Q: The target is a bacterial STAS/SEC14 domain-containing protein, or one domain of it: MKVEIYPESDFLRTDVSGKFSLKEAKRTFLEILDAVTRYKVNKVLFDGRRIVGNPQTMERFYYGEFVAEAWRGALPLVPKFAYVLEYPVLDPARFGETVAVNRGMIVKAFDNLDDALGWLGISSANKPDAGDGI

The starting binder is a nanobody, numbered sequentially along its chain: QVQLVESGGALVQPGGSLRLSCAASGFTSKIYIMRWYRQAPGKEREWVAGMLISTGSTSYEDSVKGRFTISRDDARNTVYLQMNSLKPEDTAVYYCNVLTEDSYWGQGTQVTVSS

Co-folded model of the target and the binder:
Amino acid sequence: MKVEIYPESDFLRTDVSGKFSLKEAKRTFLEILDAVTRYKVNKVLFDGRRIVGNPQTMERFYYGEFVAEAWRGALPLVPKFAYVLEYPVLDPARFGETVAVNRGMIVKAFDNLDDALGWLGISSANKPDAGDGI
Amino acid sequence: QVQLVESGGALVQPGGSLRLSCAASGFTSKIYIMRWYRQAPGKEREWVAGMLISTGSTSYEDSVKGRFTISRDDARNTVYLQMNSLKPEDTAVYYCNVLTEDSYWGQGTQVTVSS
């Protein structure tokens, strides 16, 4: 899996691609967590639409548990974290999201960019290349 | 071989100070976070303090803010917990935790605050 990190004026835009593995997904999250601290942003877009694979239910649980533990120990602030994903990486049951939210994360998964940016409160005026009209 | 070595636990009077150390060695993956936890007798293990290694950003449990300070030795992947104004309720086994893609724990060091 690869992660590309683009600090914007009021959020961190991240682009994640490649074949899903739990180990690399955890590493990718830690790289984003490091960038959040360095750039002092409180909103993160995780654009994972180019991730391929079908994560197992237990992998979704362990990922959700891992990210919540990592946040709790590392930062005084818990940013809003929006995932944009494609099926089947996007879980229709949202199990991993539920696990993380129950452990104190402000996180939500979306099937499209516009809804994710709306949830983050990102203005359409700050989007030079809106694929689907923001 | 991955090793986490805690040291510095002792018996100390209330109002005293201790410095705990956690030295990490043998890691082949990047270390992102080093943390301190504690477990008092008959209680669950609780988070005390953490540091994001790349930036030095720190965070503390409310009950230890202003009394405990986490710091690092940049040369050695070593993190310290300076514990000041110690209280009997700080009595616990203190554990180092290191986060890479996986979570690693030390064996713990005993801190006892008693008159």

Where does it sit?

A: On a mostly helical surface, where the target's hydrophobic L30, F66 and A70 lie among charged residues such as E31, D34 and E69. All structures and binding effects here are computed, not measured.

Q: In the binder's CDR2, L52 rests against target T37. What is the verdict on L52I?

A: Favourable; predicted binding goes up, and this design becomes the reference, the best so far. I52 keeps target T37 and adds L33 and A74, while binder Y32 gains a hydrogen bond to target E31. Branching nearer the backbone probably fits this hydrophobic patch better.

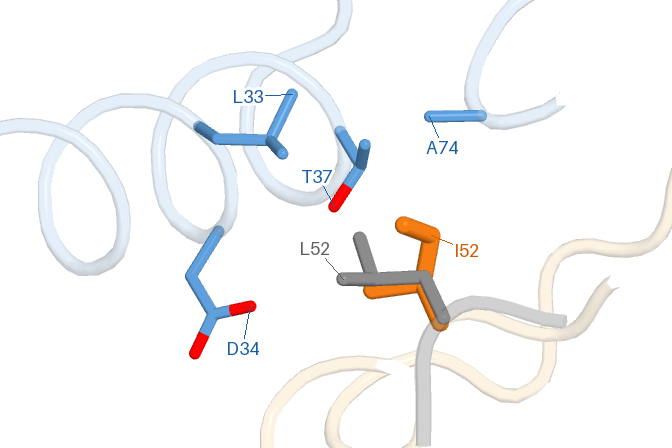
L52I beside target L33, D34, T37 and A74, with the old side chain gray, the new one orange and target residues blue. The close-ups each come from a single predicted structure, whose polar contacts are dashed; the discussion ignores those that don't recur across predictions.

Q: That CDR1 tyrosine touches target L30 as well as E31. Is Y32S a gain-of-binding variant?

A: No, it is predicted to lose binding, so Y32 stays. Serine keeps target L30 but seems too short to reach E31. Binder K30 also loses its salt bridge to target D34.

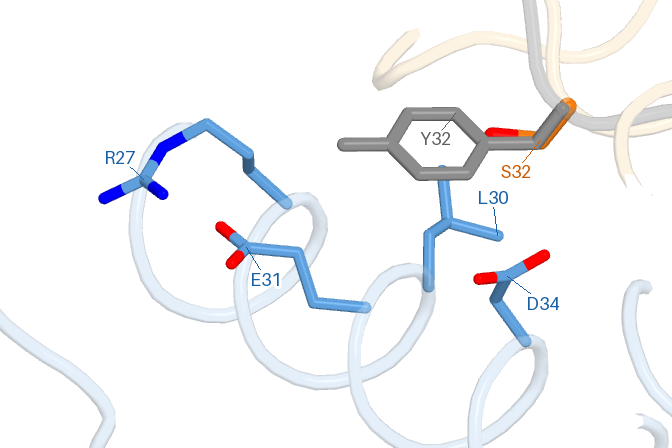
Y32S with target R27, L30, E31 and D34.

Q: In CDR3, E101 lies against target K23 and R27. Would E101D help or hurt?

A: Hurt badly, in the prediction, and it is dropped. The variant has no reliable placement on the target. Aspartate keeps the charge, so the shorter reach may be the problem.

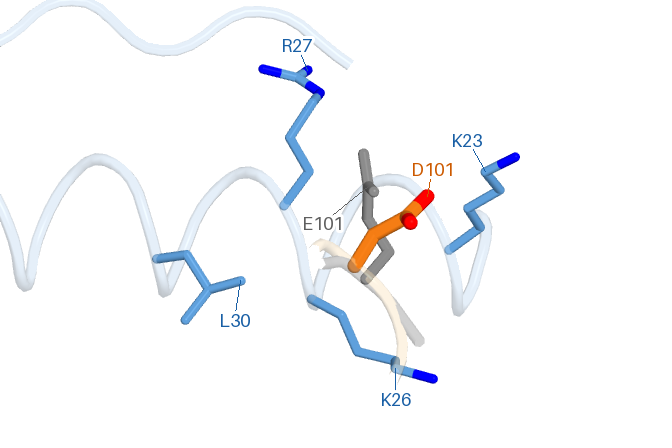
E101D with target K23, K26, R27 and L30.

Q: S29 in CDR1 makes no lasting target contact. Would S29Y leave binding unaffected?

A: No, predicted binding rises sharply, and S29Y joins L52I in the reference. Y29 has no stable contact either, but binder I31 now meets target L30, E31 and D34. Binder Y32 gives up its L30 contact and E31 hydrogen bond, and binder K30 its D34 salt bridge. The tyrosine may act indirectly, by rearranging CDR1.

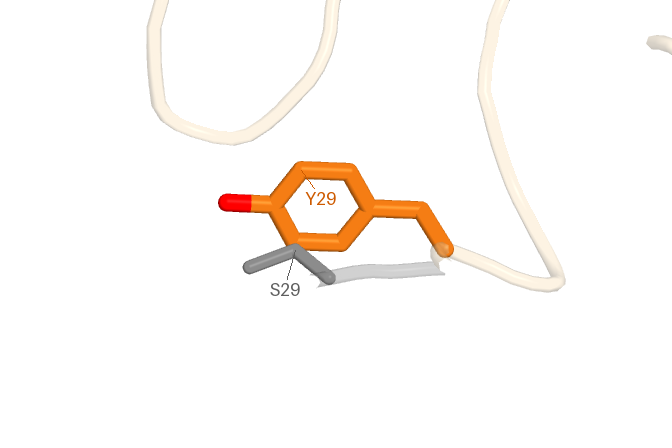
S29Y, with no target residue near enough to draw.

Q: With binder I31 now on target L30, E31 and D34, would I31P bind better or worse than the reference?

A: Far worse, by prediction, with no dependable pose. Proline restricts the backbone and removes its amide hydrogen, which may distort the loop.

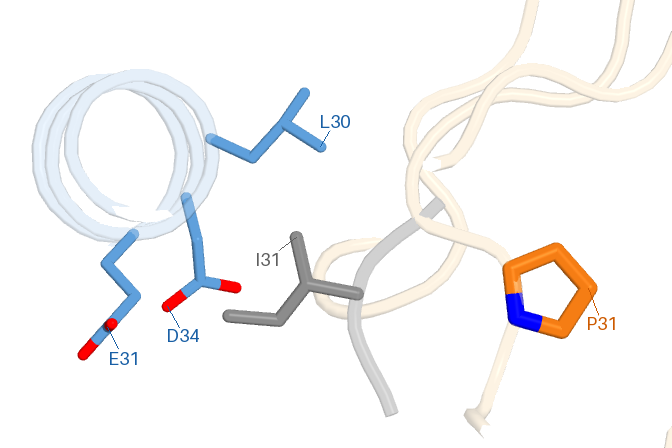
I31P laid onto the earlier design's pose, by target L30, E31 and D34.

Q: S59 in CDR2 hydrogen-bonds to the backbone of target R72 and L75, and leans on L75. How would you judge S59I?

A: Very unfavourable; modelled binding falls steeply. Isoleucine touches target G73, A74, L75 and P76, but lacks a hydroxyl. Wider packing apparently cannot replace the hydrogen bonds.

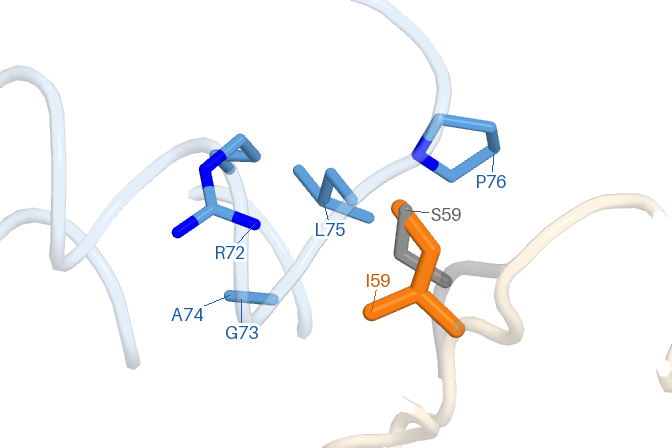
S59I with target R72 through P76.

Q: In the current reference, binder E101 touches target K23 and K26, with a backbone hydrogen bond to K26. Does E101R gain binding?

A: No, a large loss is predicted, and no trustworthy pose emerges. A positive charge beside those lysines is plausibly repelled. Taken with E101D, this suggests that both length and charge matter.

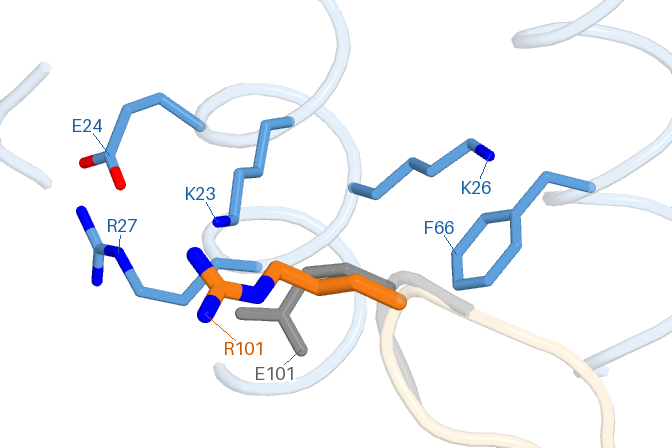
E101R with target K23, K26, R27 and F66.

Q: T100 in CDR3 only grazes target L30 and F66. Does T100Y help or hurt?

A: Neither, really; predicted binding is about level, so T100 stays. The tyrosine settles against target L30, while binder E101 stops packing against target K26. The two changes may cancel.

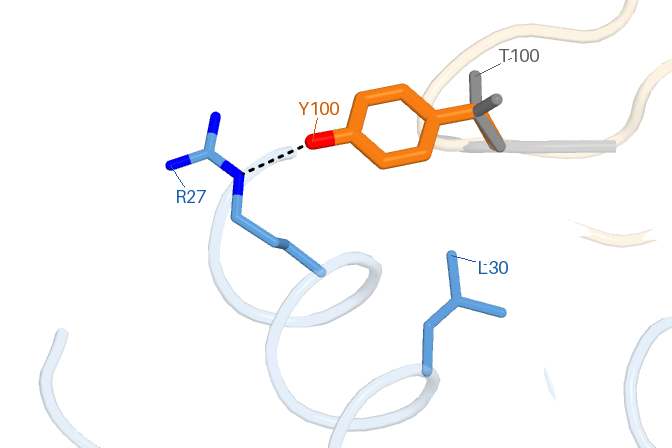
T100Y with target R27 and L30.

Q: Back at binder S59, bonded to the backbone of target R72 and L75, is it true that S59E leaves binding unaffected?

A: No, computed binding drops heavily. Glutamate touches target L75 and P76, and binder Y29 reaches target R27, but the serine's hydrogen bonds are gone. Like isoleucine, glutamate is larger and has no hydroxyl to donate a bond, which probably explains both losses.

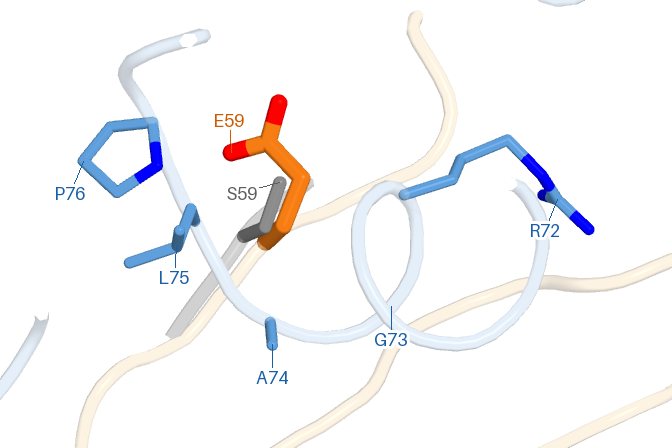
S59E with target R72 through P76.

Q: I31V trims the binder side chain that covers target L30, E31 and D34. Better or worse than the reference?

A: Worse, the prediction says. Valine holds target L30 and D34 but loses E31, and binder I33 picks up L30. The missing carbon seems to be needed to span the patch.

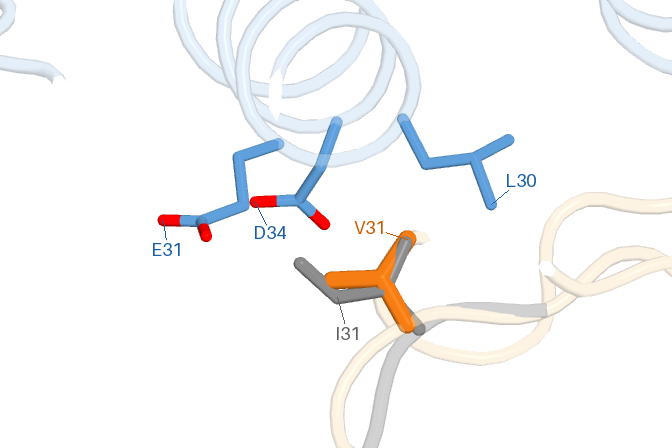
I31V with target L30, E31 and D34.

Q: And the verdict on I31G, which takes that side chain off target L30, E31 and D34 altogether?

A: Strongly unfavourable; predicted binding goes far down. Glycine keeps no persistent contact with the target. Lost packing is the likely cause, perhaps along with a floppier loop.

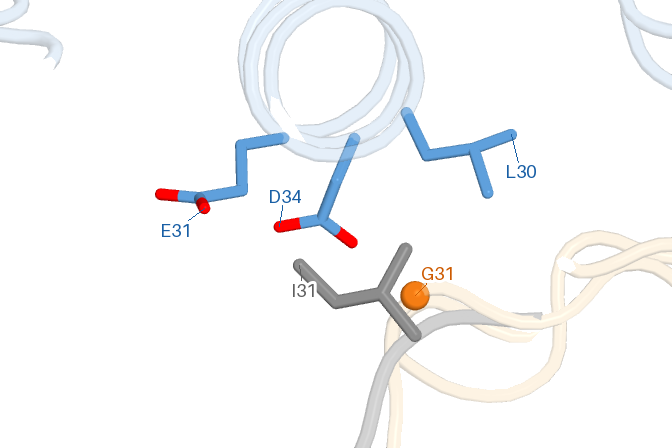
I31G with target L30, E31 and D34.

Q: G50 in CDR2 just brushes target G73. Should G50Q count as a gain of binding?

A: No, it is expected to bind far more weakly. Glutamine only skims target R72, G73 and A74. Binder S59 loses its hydrogen bond to target R72 and its packing on L75, and binder E101 loses its backbone bond to target K26. The added bulk probably nudges the nanobody out of position.

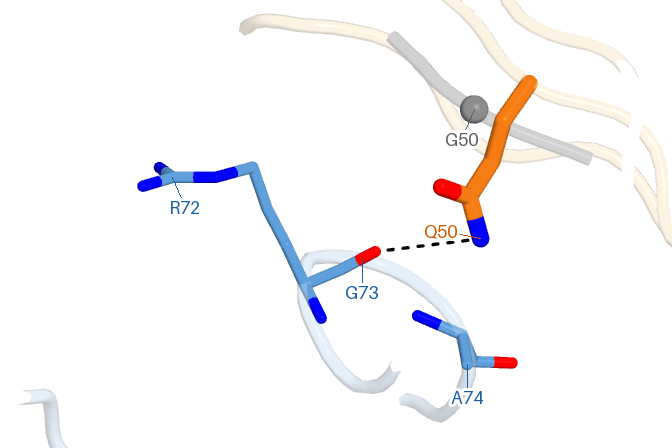
G50Q with target R72, G73 and A74.

Q: L99 in CDR3 sits against target F66, E69 and A70. Would L99I help or hurt?

A: Hurt greatly, as modelled. No convincing pose is found, so there are no new contacts to explain it. Leucine's shape may be what this patch needs. The same substitution raises predicted binding at position 52, so these isomers are not interchangeable.

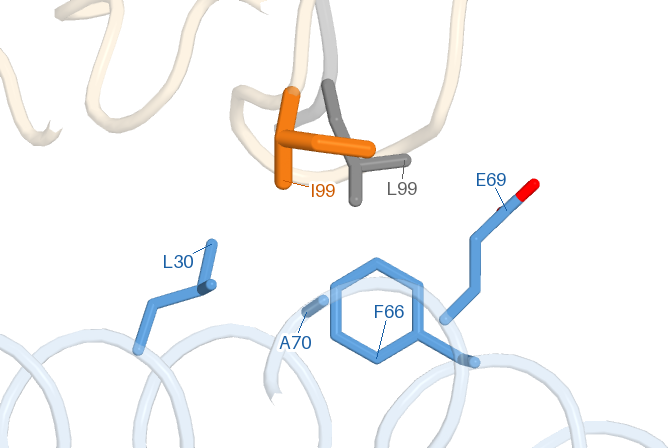
L99I with target L30, F66, E69 and A70.

Q: I31N puts a polar group where the binder's isoleucine meets target L30, E31 and D34. Is binding unaffected?

A: No, predicted binding falls a long way. Asparagine keeps target L30 and E31 but not D34, and binder T55 no longer packs against target T37. Despite its acidic residues, the patch seems to prefer a hydrophobic partner, which can lie on L30 and the carbon stems of the acids.

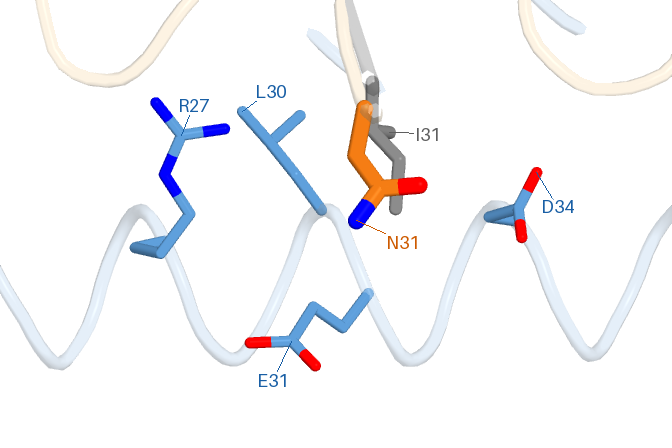
I31N with target R27, L30, E31 and D34.

Q: Binder I52 now nestles among target L33, D34, T37 and A74. Is I52R better or worse than the reference?

A: Far worse in predicted binding. Arginine forms a salt bridge with target D34 and a hydrogen bond to T37, and keeps L33, but loses A74. In CDR1, I31 comes off its whole patch, while K30 forms salt bridges to target E31 and D34 and Y32 returns to target L30. The new polar bonds apparently do not repay the lost packing.

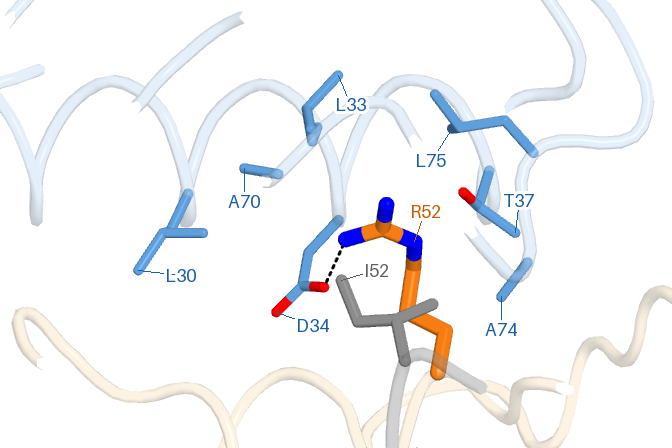
I52R with target L33, D34, T37 and A74.

Q: What verdict would you give I31L, which moves the branch of the binder side chain lying on target L30, E31 and D34?

A: Unfavourable; computed binding goes down, and I31 stays. Leucine retains target E31 and D34 but misses L30, the hydrophobic member of the patch. Shape appears to count as well as hydrophobicity.

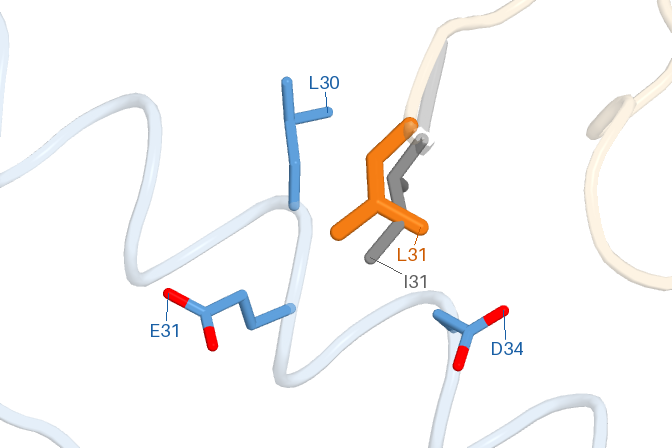
I31L with target L30, E31 and D34.

Q: Which design comes out best across the rounds?

A: S29Y/L52I, with a confidently modelled interface and far better predicted binding than the start: QVQLVESGGALVQPGGSLRLSCAASGFTYKIYIMRWYRQAPGKEREWVAGMIISTGSTSYEDSVKGRFTISRDDARNTVYLQMNSLKPEDTAVYYCNVLTEDSYWGQGTQVTVSS

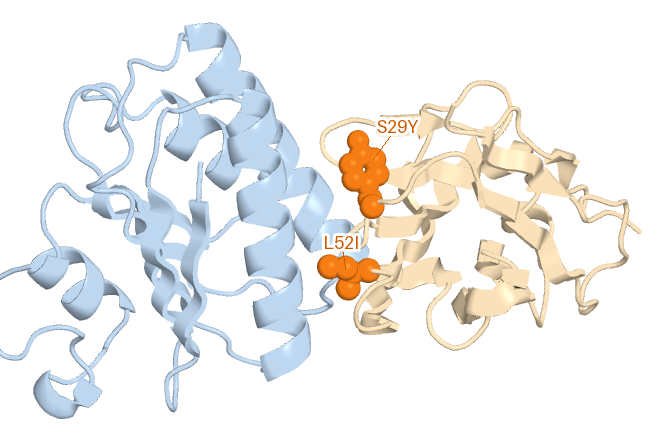
The whole complex, with the target pale blue, the binder pale orange and the S29Y/L52I side chains as orange spheres.

Q: What does this target want from a binder?

A: The predictions favour closely fitted hydrophobic side chains: isoleucine at 31 on target L30, E31 and D34, isoleucine at 52 among target L33, T37 and A74, and leucine at 99 on target F66, E69 and A70. They also favour serine at 59 for bonding to the target backbone, glycine at 50 where room seems scarce, glutamate at 101 beside the target's lysines, and tyrosine at 29, probably for shaping CDR1.

Other modelled contacts are untested by substitution, including binder R35's salt bridge to target E69, binder I33 and W47 against target G73, and hydrogen bonds from binder S54 and T55 to target D34 and T37, respectively.

The predictions argue against bulk at 50 or 59, shortening or reversing the charge of 101, and trading fitted packing for polar groups. Even conservative substitutions at 31 and 99 lower predicted binding.